# Nanobody variants against the formate dehydrogenase delta subunit

The target is the delta subunit of a bacterial NAD-dependent formate dehydrogenase.

Target sequence: MSHTNHSTVDNLVTMANQIGDFFETMTDRTQSLKDISGHLKRSWAPPMRRKLMEHVEHGGDGLKDIVLEALRTNKVI

Starting nanobody, numbered sequentially rather than by an antibody scheme: QLQLVESGGGLVQAGGSMRLSCAASRNIPGGDVGWHRQAPGKQRELVAKIFDTDTDYADSVKGRFTISRDNTKNTVYLQMNSLKVEDTAVYYCAALLSSKSTAYWGQGTQVTVSS

A model of the two together, with the target as the first chain:
Amino acid sequence: MSHTNHSTVDNLVTMANQIGDFFETMTDRTQSLKDISGHLKRSWAPPMRRKLMEHVEHGGDGLKDIVLEALRTNKVI
Amino acid sequence: QLQLVESGGGLVQAGGSMRLSCAASRNIPGGDVGWHRQAPGKQRELVAKIFDTDTDYADSVKGRFTISRDNTKNTVYLQMNSLKVEDTAVYYCAALLSSKSTAYWGQGTQVTVSS
Repeated sequence: MSHTNHSTVDNLVTMANQIGDFFETMTDRTQSLKDISGHLKRSWAPPMRRKLMEHVEHGGDGLKDIVLEALRTNKVI
Repeated sequence: QLQLVESGGGLVQAGGSMRLSCAASRNIPGGDVGWHRQAPGKQRELVAKIFDTDTDYADSVKGRFTISRDNTKNTVYLQMNSLKVEDTAVYYCAALLSSKSTAYWGQGTQVTVSS
């Protein structure tokens, strides 16, 4: 079990928003969504991804719009 | 702490070329590195990125810009060719480290393309 399994939802939201900030582009939103979800799949442990998706299912408070859209559009589980 | 310092910006005529450098204070293992730009009155946007050897570009710069990495110098480059006035912006280097998903941003370098 990795240390990341103990991260609070607030920490996961902050980290997810930094991913969003990095990949956002004005001219290719679909590619931005794929890049955001791709980073989560490469870099986040499955329990972290599940906890973030649980937050999304309850409205996703605090997530940037592009991050929320990425998580609802592309599978990370 | 990772620090990123951009250099190479300046004034260039349309159609010209310029190379930007992003020097990292240490090696960037397992991370995405990108060049972003922010033009006056616009949001910052990712224009080029590299992960390992995989590169990708925004449509607006594809074919004109090339991102590359020299790991022996902890440096990432952006070669910009066929520059247009629309490419005028502050250019930022950024790194997104996979272990913490922490983004580090440089302070930026101004690129001005005159007609």

All structures and binding outcomes described here are computed predictions, not measurements.

## Trial 1: F51Y

F51, in the binder's CDR2, rests against target R42. With tyrosine in its place the design ranks about the same, so the mutation is not kept. Y51 makes the same contact, suggesting that the ring does the work and the hydroxyl adds little.

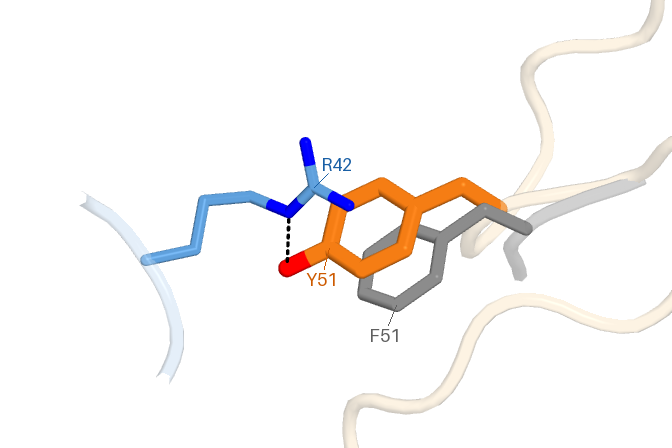
F51Y beside target R42, with the old side chain gray, the new one orange and the target blue. Here and below, any dashes link polar atoms that lie close in one sampled model; the description keeps to bonds found in a majority of the models.

## Trial 2: A94F/T102L/A103L

In CDR3, A94 sits against target F22, T102 grazes target Q18, and the backbone of A103 hydrogen-bonds to Q18. Enlarging all three gives a far poorer predicted binder, which is discarded. It has no reliable modelled placement on the target. Crowding around F22 is plausible, but no single mutation can be blamed.

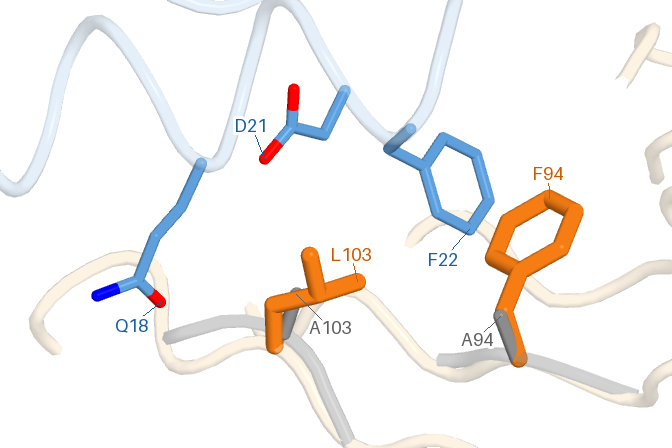
A94F and A103L overlaid on the earlier pose, with target Q18, D21 and F22.

## Trial 3: S101R

CDR3 residue S101 touches target M15 and I19 and hydrogen-bonds to target H39 and W44. Arginine leaves the ranking essentially unchanged, and serine stays. R101 retains only the M15 contact, but new hydrogen bonds, from binder D32 to target H39 and binder T102 to target Q18, may compensate.

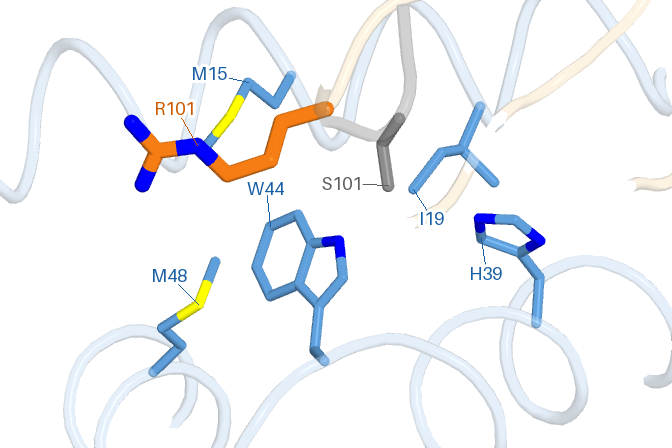
S101R among target M15, I19, H39 and W44.

## Trial 4: T102V

Valine replaces the hydroxyl of T102, at the edge of target Q18, with a methyl group. The variant ranks about level with the start and is set aside. V102 meets Q18 just as lightly, so the hydroxyl appears dispensable.

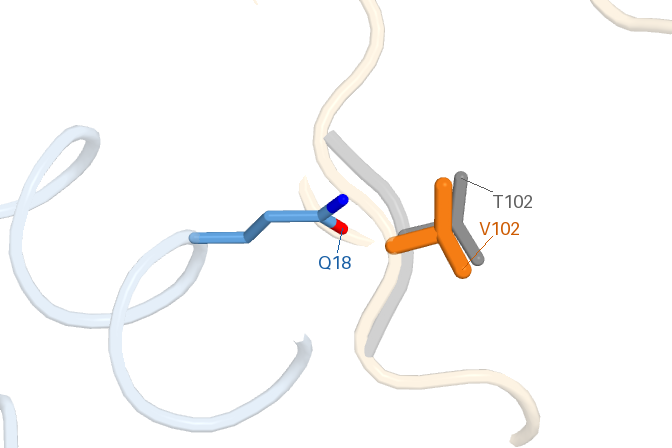
T102V next to target Q18.

## Trial 5: A103L

A103 holds target Q18 through a backbone hydrogen bond. Leucine here ranks higher, and this variant becomes the best design so far. L103 keeps the bond and adds packing against target Q18, D21 and F22, probably covering surface that alanine cannot reach. The loss in trial 2 therefore seems to involve A94F, T102L or both.

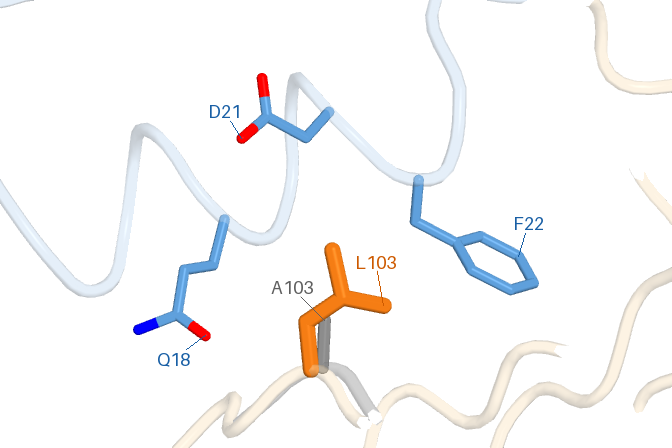
A103L with target Q18, D21 and F22.

## Trial 6: G34L

G34, in CDR1, makes only faint contact with target F22. The leucine variant ranks far lower than the best design so far and is dropped. No dependable complex is predicted. Glycine probably leaves room for the target's aromatic ring, which a bulky side chain would obstruct.

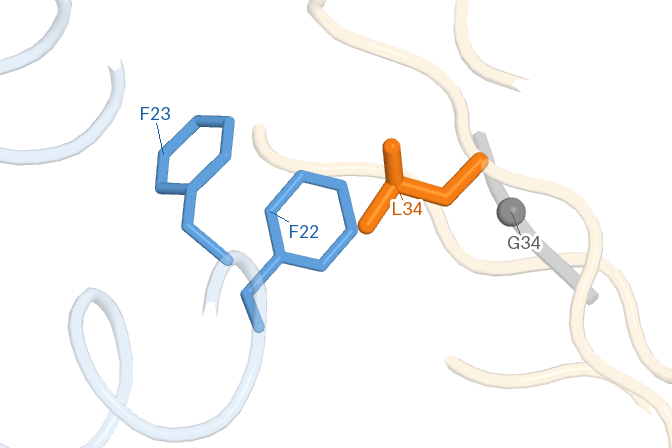
G34L near target F22 and F23.

## Trial 7: F51Y/D54V/K100T

In CDR2, F51 lies against target R42 and D54 has no lasting partner, while K100 in CDR3 brushes target M15. Together the mutations make no appreciable difference to the ranking and are not kept. Each new residue behaves like the old one, consistent with a largely unaltered interface.

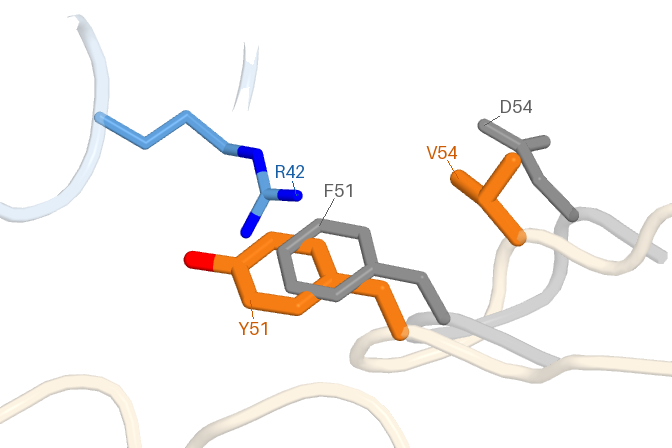
F51Y and D54V with target R42.

## Trial 8: F51Y/D52L/K100T

The same changes beside target R42 and M15 now accompany a mutation of D52, a CDR2 residue without stable target contact. This combination is a better predicted binder, and all three mutations join A103L in the best design so far.

The contacts do not explain the gain: Y51 still meets R42, T100 skims M15, and L52 finds no partner. Comparison with trial 7 points toward D52L, perhaps through loop shape or charge, although it is not tested alone.

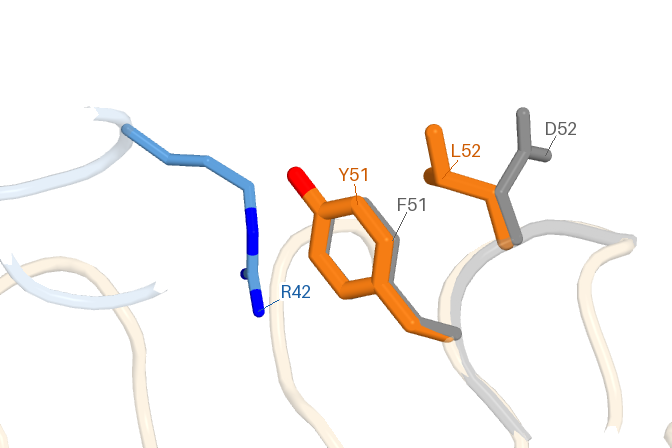
F51Y and D52L with target R42.

## Trial 9: Y57S

Y57, in CDR2, just reaches target M26. Shrinking it to serine gives a comparable predicted binder, and tyrosine is retained. S57 has no persistent target contact, which suggests that the touch on M26 is worth little.

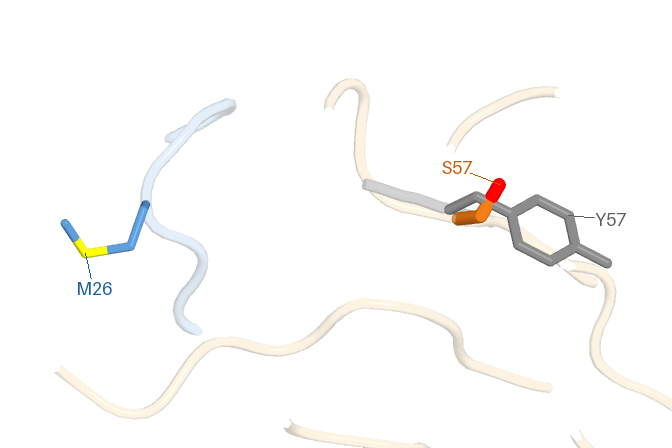
Y57S beside target M26.

## Trial 10: L96N

L96, in CDR3, nestles among target I19, F22, F23 and H39. Asparagine makes a far poorer predicted binder, so leucine stays. The variant cannot be placed on the target with confidence. Because the side chains are similar in size, polarity is the likely cause: burying an amide in a mostly hydrophobic patch sacrifices its hydrogen bonds to water.

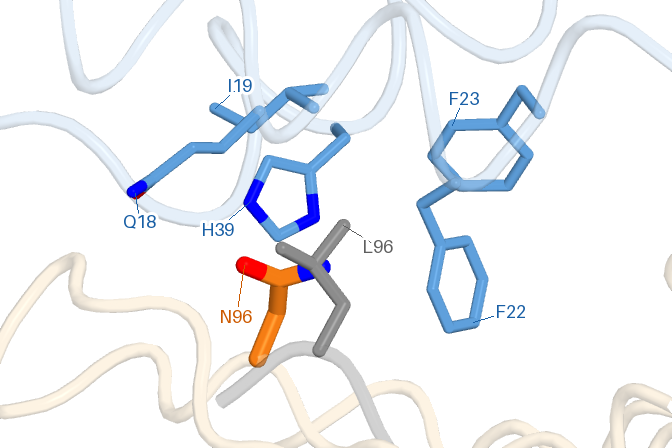
L96N among target Q18, I19, F22, F23 and H39.

## Trial 11: D32N/L97I/S98T

D32, in CDR1, lies against target F22 and F23 and forms a salt bridge with target R42. In CDR3, L97 grazes target H39, and S98 lightly touches target H39, R42 and S43. The triple mutant ranks lower and is rejected. N32 keeps the aromatic contacts but loses the salt bridge, while I97 and T98 remain peripheral. The missing charge is a likely cause, though this trial does not isolate it.

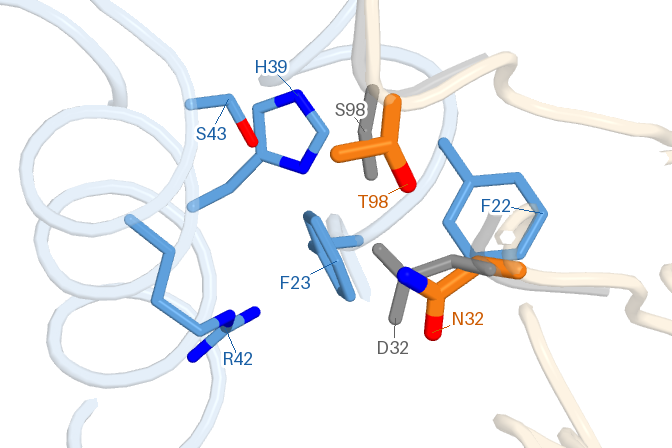
D32N and S98T with target F22, F23, H39, R42 and S43.

## Trial 12: D32Q

Here D32, the partner of target R42, changes alone. The result is a poorer predicted binder, and aspartate remains. Like asparagine, glutamine packs against target F22 and F23 without forming the salt bridge. That both neutral amides appear in lower-ranking designs supports a role for the negative charge.

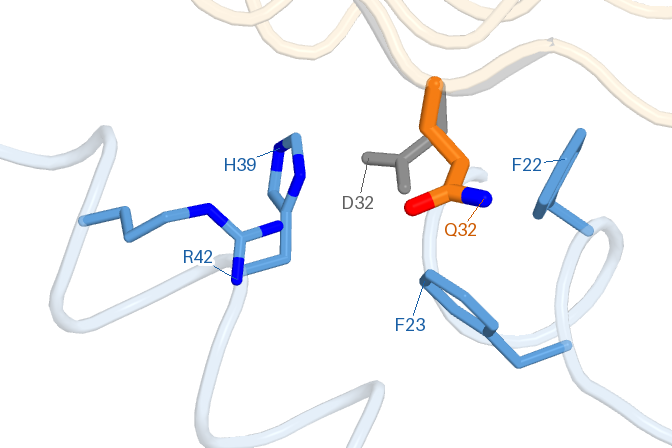
D32Q with target F22, F23, H39 and R42.

## Trial 13: T102L

T102, the CDR3 residue that skirts target Q18, now becomes leucine. The design ranks lower and is not carried forward. L102 instead contacts M1, at the target's N terminus. Since valine is tolerated in trial 4, the position may prefer a compact, beta-branched side chain, whether polar or not.

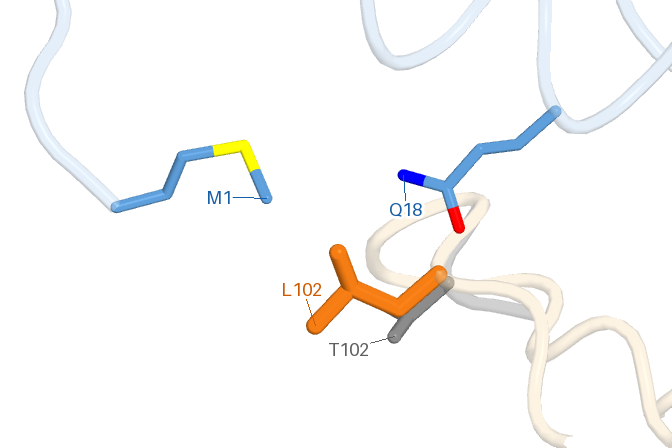
T102L with target M1 and Q18.

## Trial 14: D54V

D54, in CDR2, has no consistent contact with the target. Valine alone leaves the rank about where it was and is not adopted. V54 also finds no partner, so removing a negative charge from this loop does not appear helpful in itself.

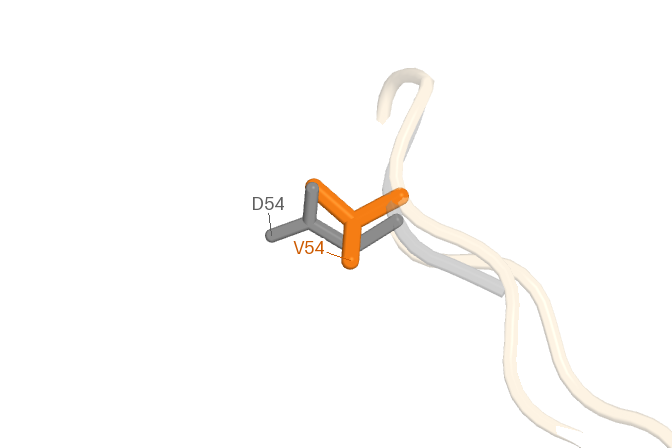
D54V, with no target residue near enough to draw.

## Trial 15: P29A/D54T/S99A

P29 in CDR1, D54 in CDR2 and S99 in CDR3 all lack a regular partner on the target. The variant ranks alongside the best design so far, which stands. None of the replacements engages the target either, suggesting that these positions are tolerant.

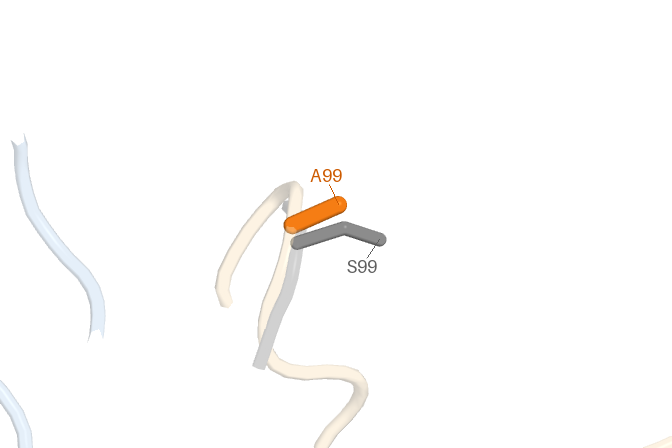
S99A, with no target residue within drawing range.

## Trial 16: T53D

This mutation adds a negative charge at T53, a CDR2 position with no sustained target contact. The ranking hardly moves, and threonine stays. D53 forms no stable interaction with the target, probably because no complementary group is within reach.

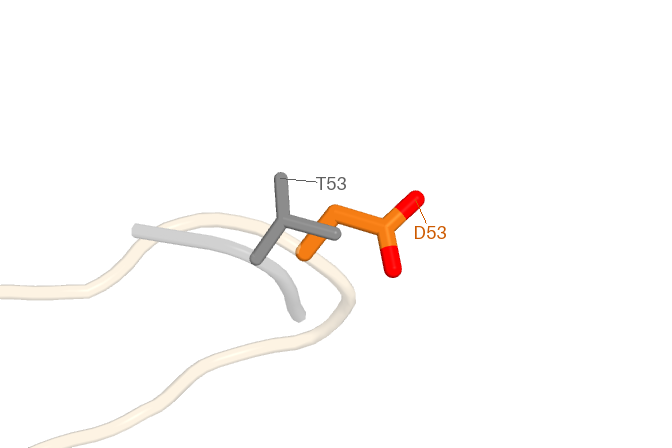
T53D, with no target residue close enough to show.

## Trial 17: G31D

This mutation adds a negative charge at G31, a CDR1 position with no sustained target contact. The variant ranks higher and becomes the best design so far. Contacts do not account for this: D31 gains no steady partner, and binder L46 loses its backbone hydrogen bond to target T25 and its packing against target M26. Aspartate might restrain the loop carrying binder D32, or attract target R42 from a distance.

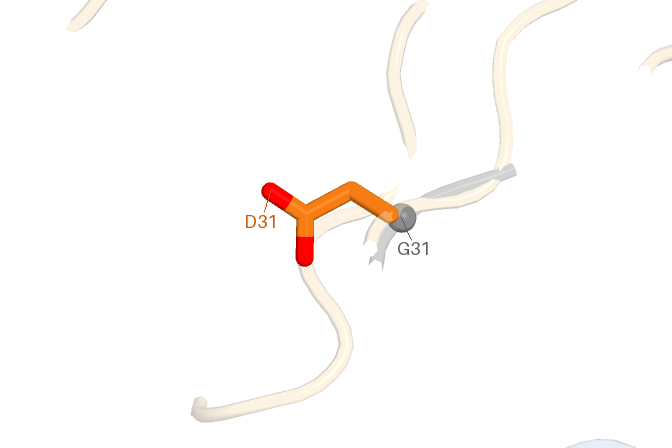
G31D, with no target residue close enough to show.

## What the predictions favor

The best design overall carries G31D/F51Y/D52L/K100T/A103L. It ranks far higher than the start, and its interface is predicted with confidence.

Final sequence: QLQLVESGGGLVQAGGSMRLSCAASRNIPGDDVGWHRQAPGKQRELVAKIYLTDTDYADSVKGRFTISRDNTKNTVYLQMNSLKVEDTAVYYCAALLSSTSTLYWGQGTQVTVSS

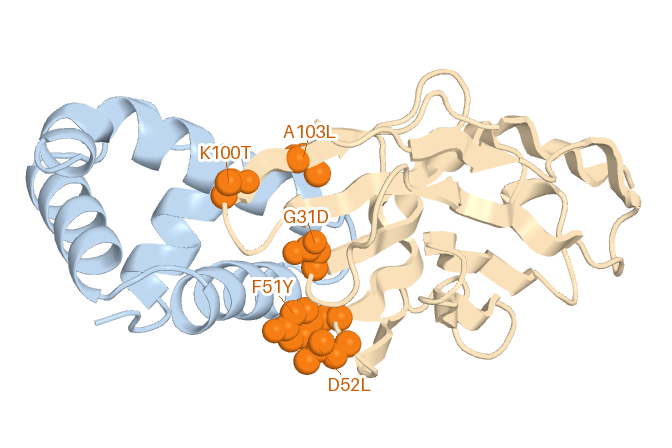
The final complex, with the target pale blue, the binder pale orange and side chains that differ from the start as orange spheres.

The predictions favor a binder that surrounds target F22 and F23. Hydrophobic L96 meets both rings, and leucine at binder position 103 extends the packing across target Q18, D21 and F22. Framework residues H36 and L46 line the same patch, as do the small G34 and A94.

Around this core, binder D32 and K49 form salt bridges with target R42 and D35, respectively, although only D32 is tested by mutation. Either phenylalanine or tyrosine suits binder position 51, and S101 offers hydrogen bonds to target H39 and W44 that appear replaceable. Outside the direct contacts, the predictions favor aspartate at binder position 31 and, less certainly, leucine at 52.

The changes to avoid in the binder are bulk at position 34 and possibly 94, a polar side chain at 96, a neutral amide at 32, and leucine at 102.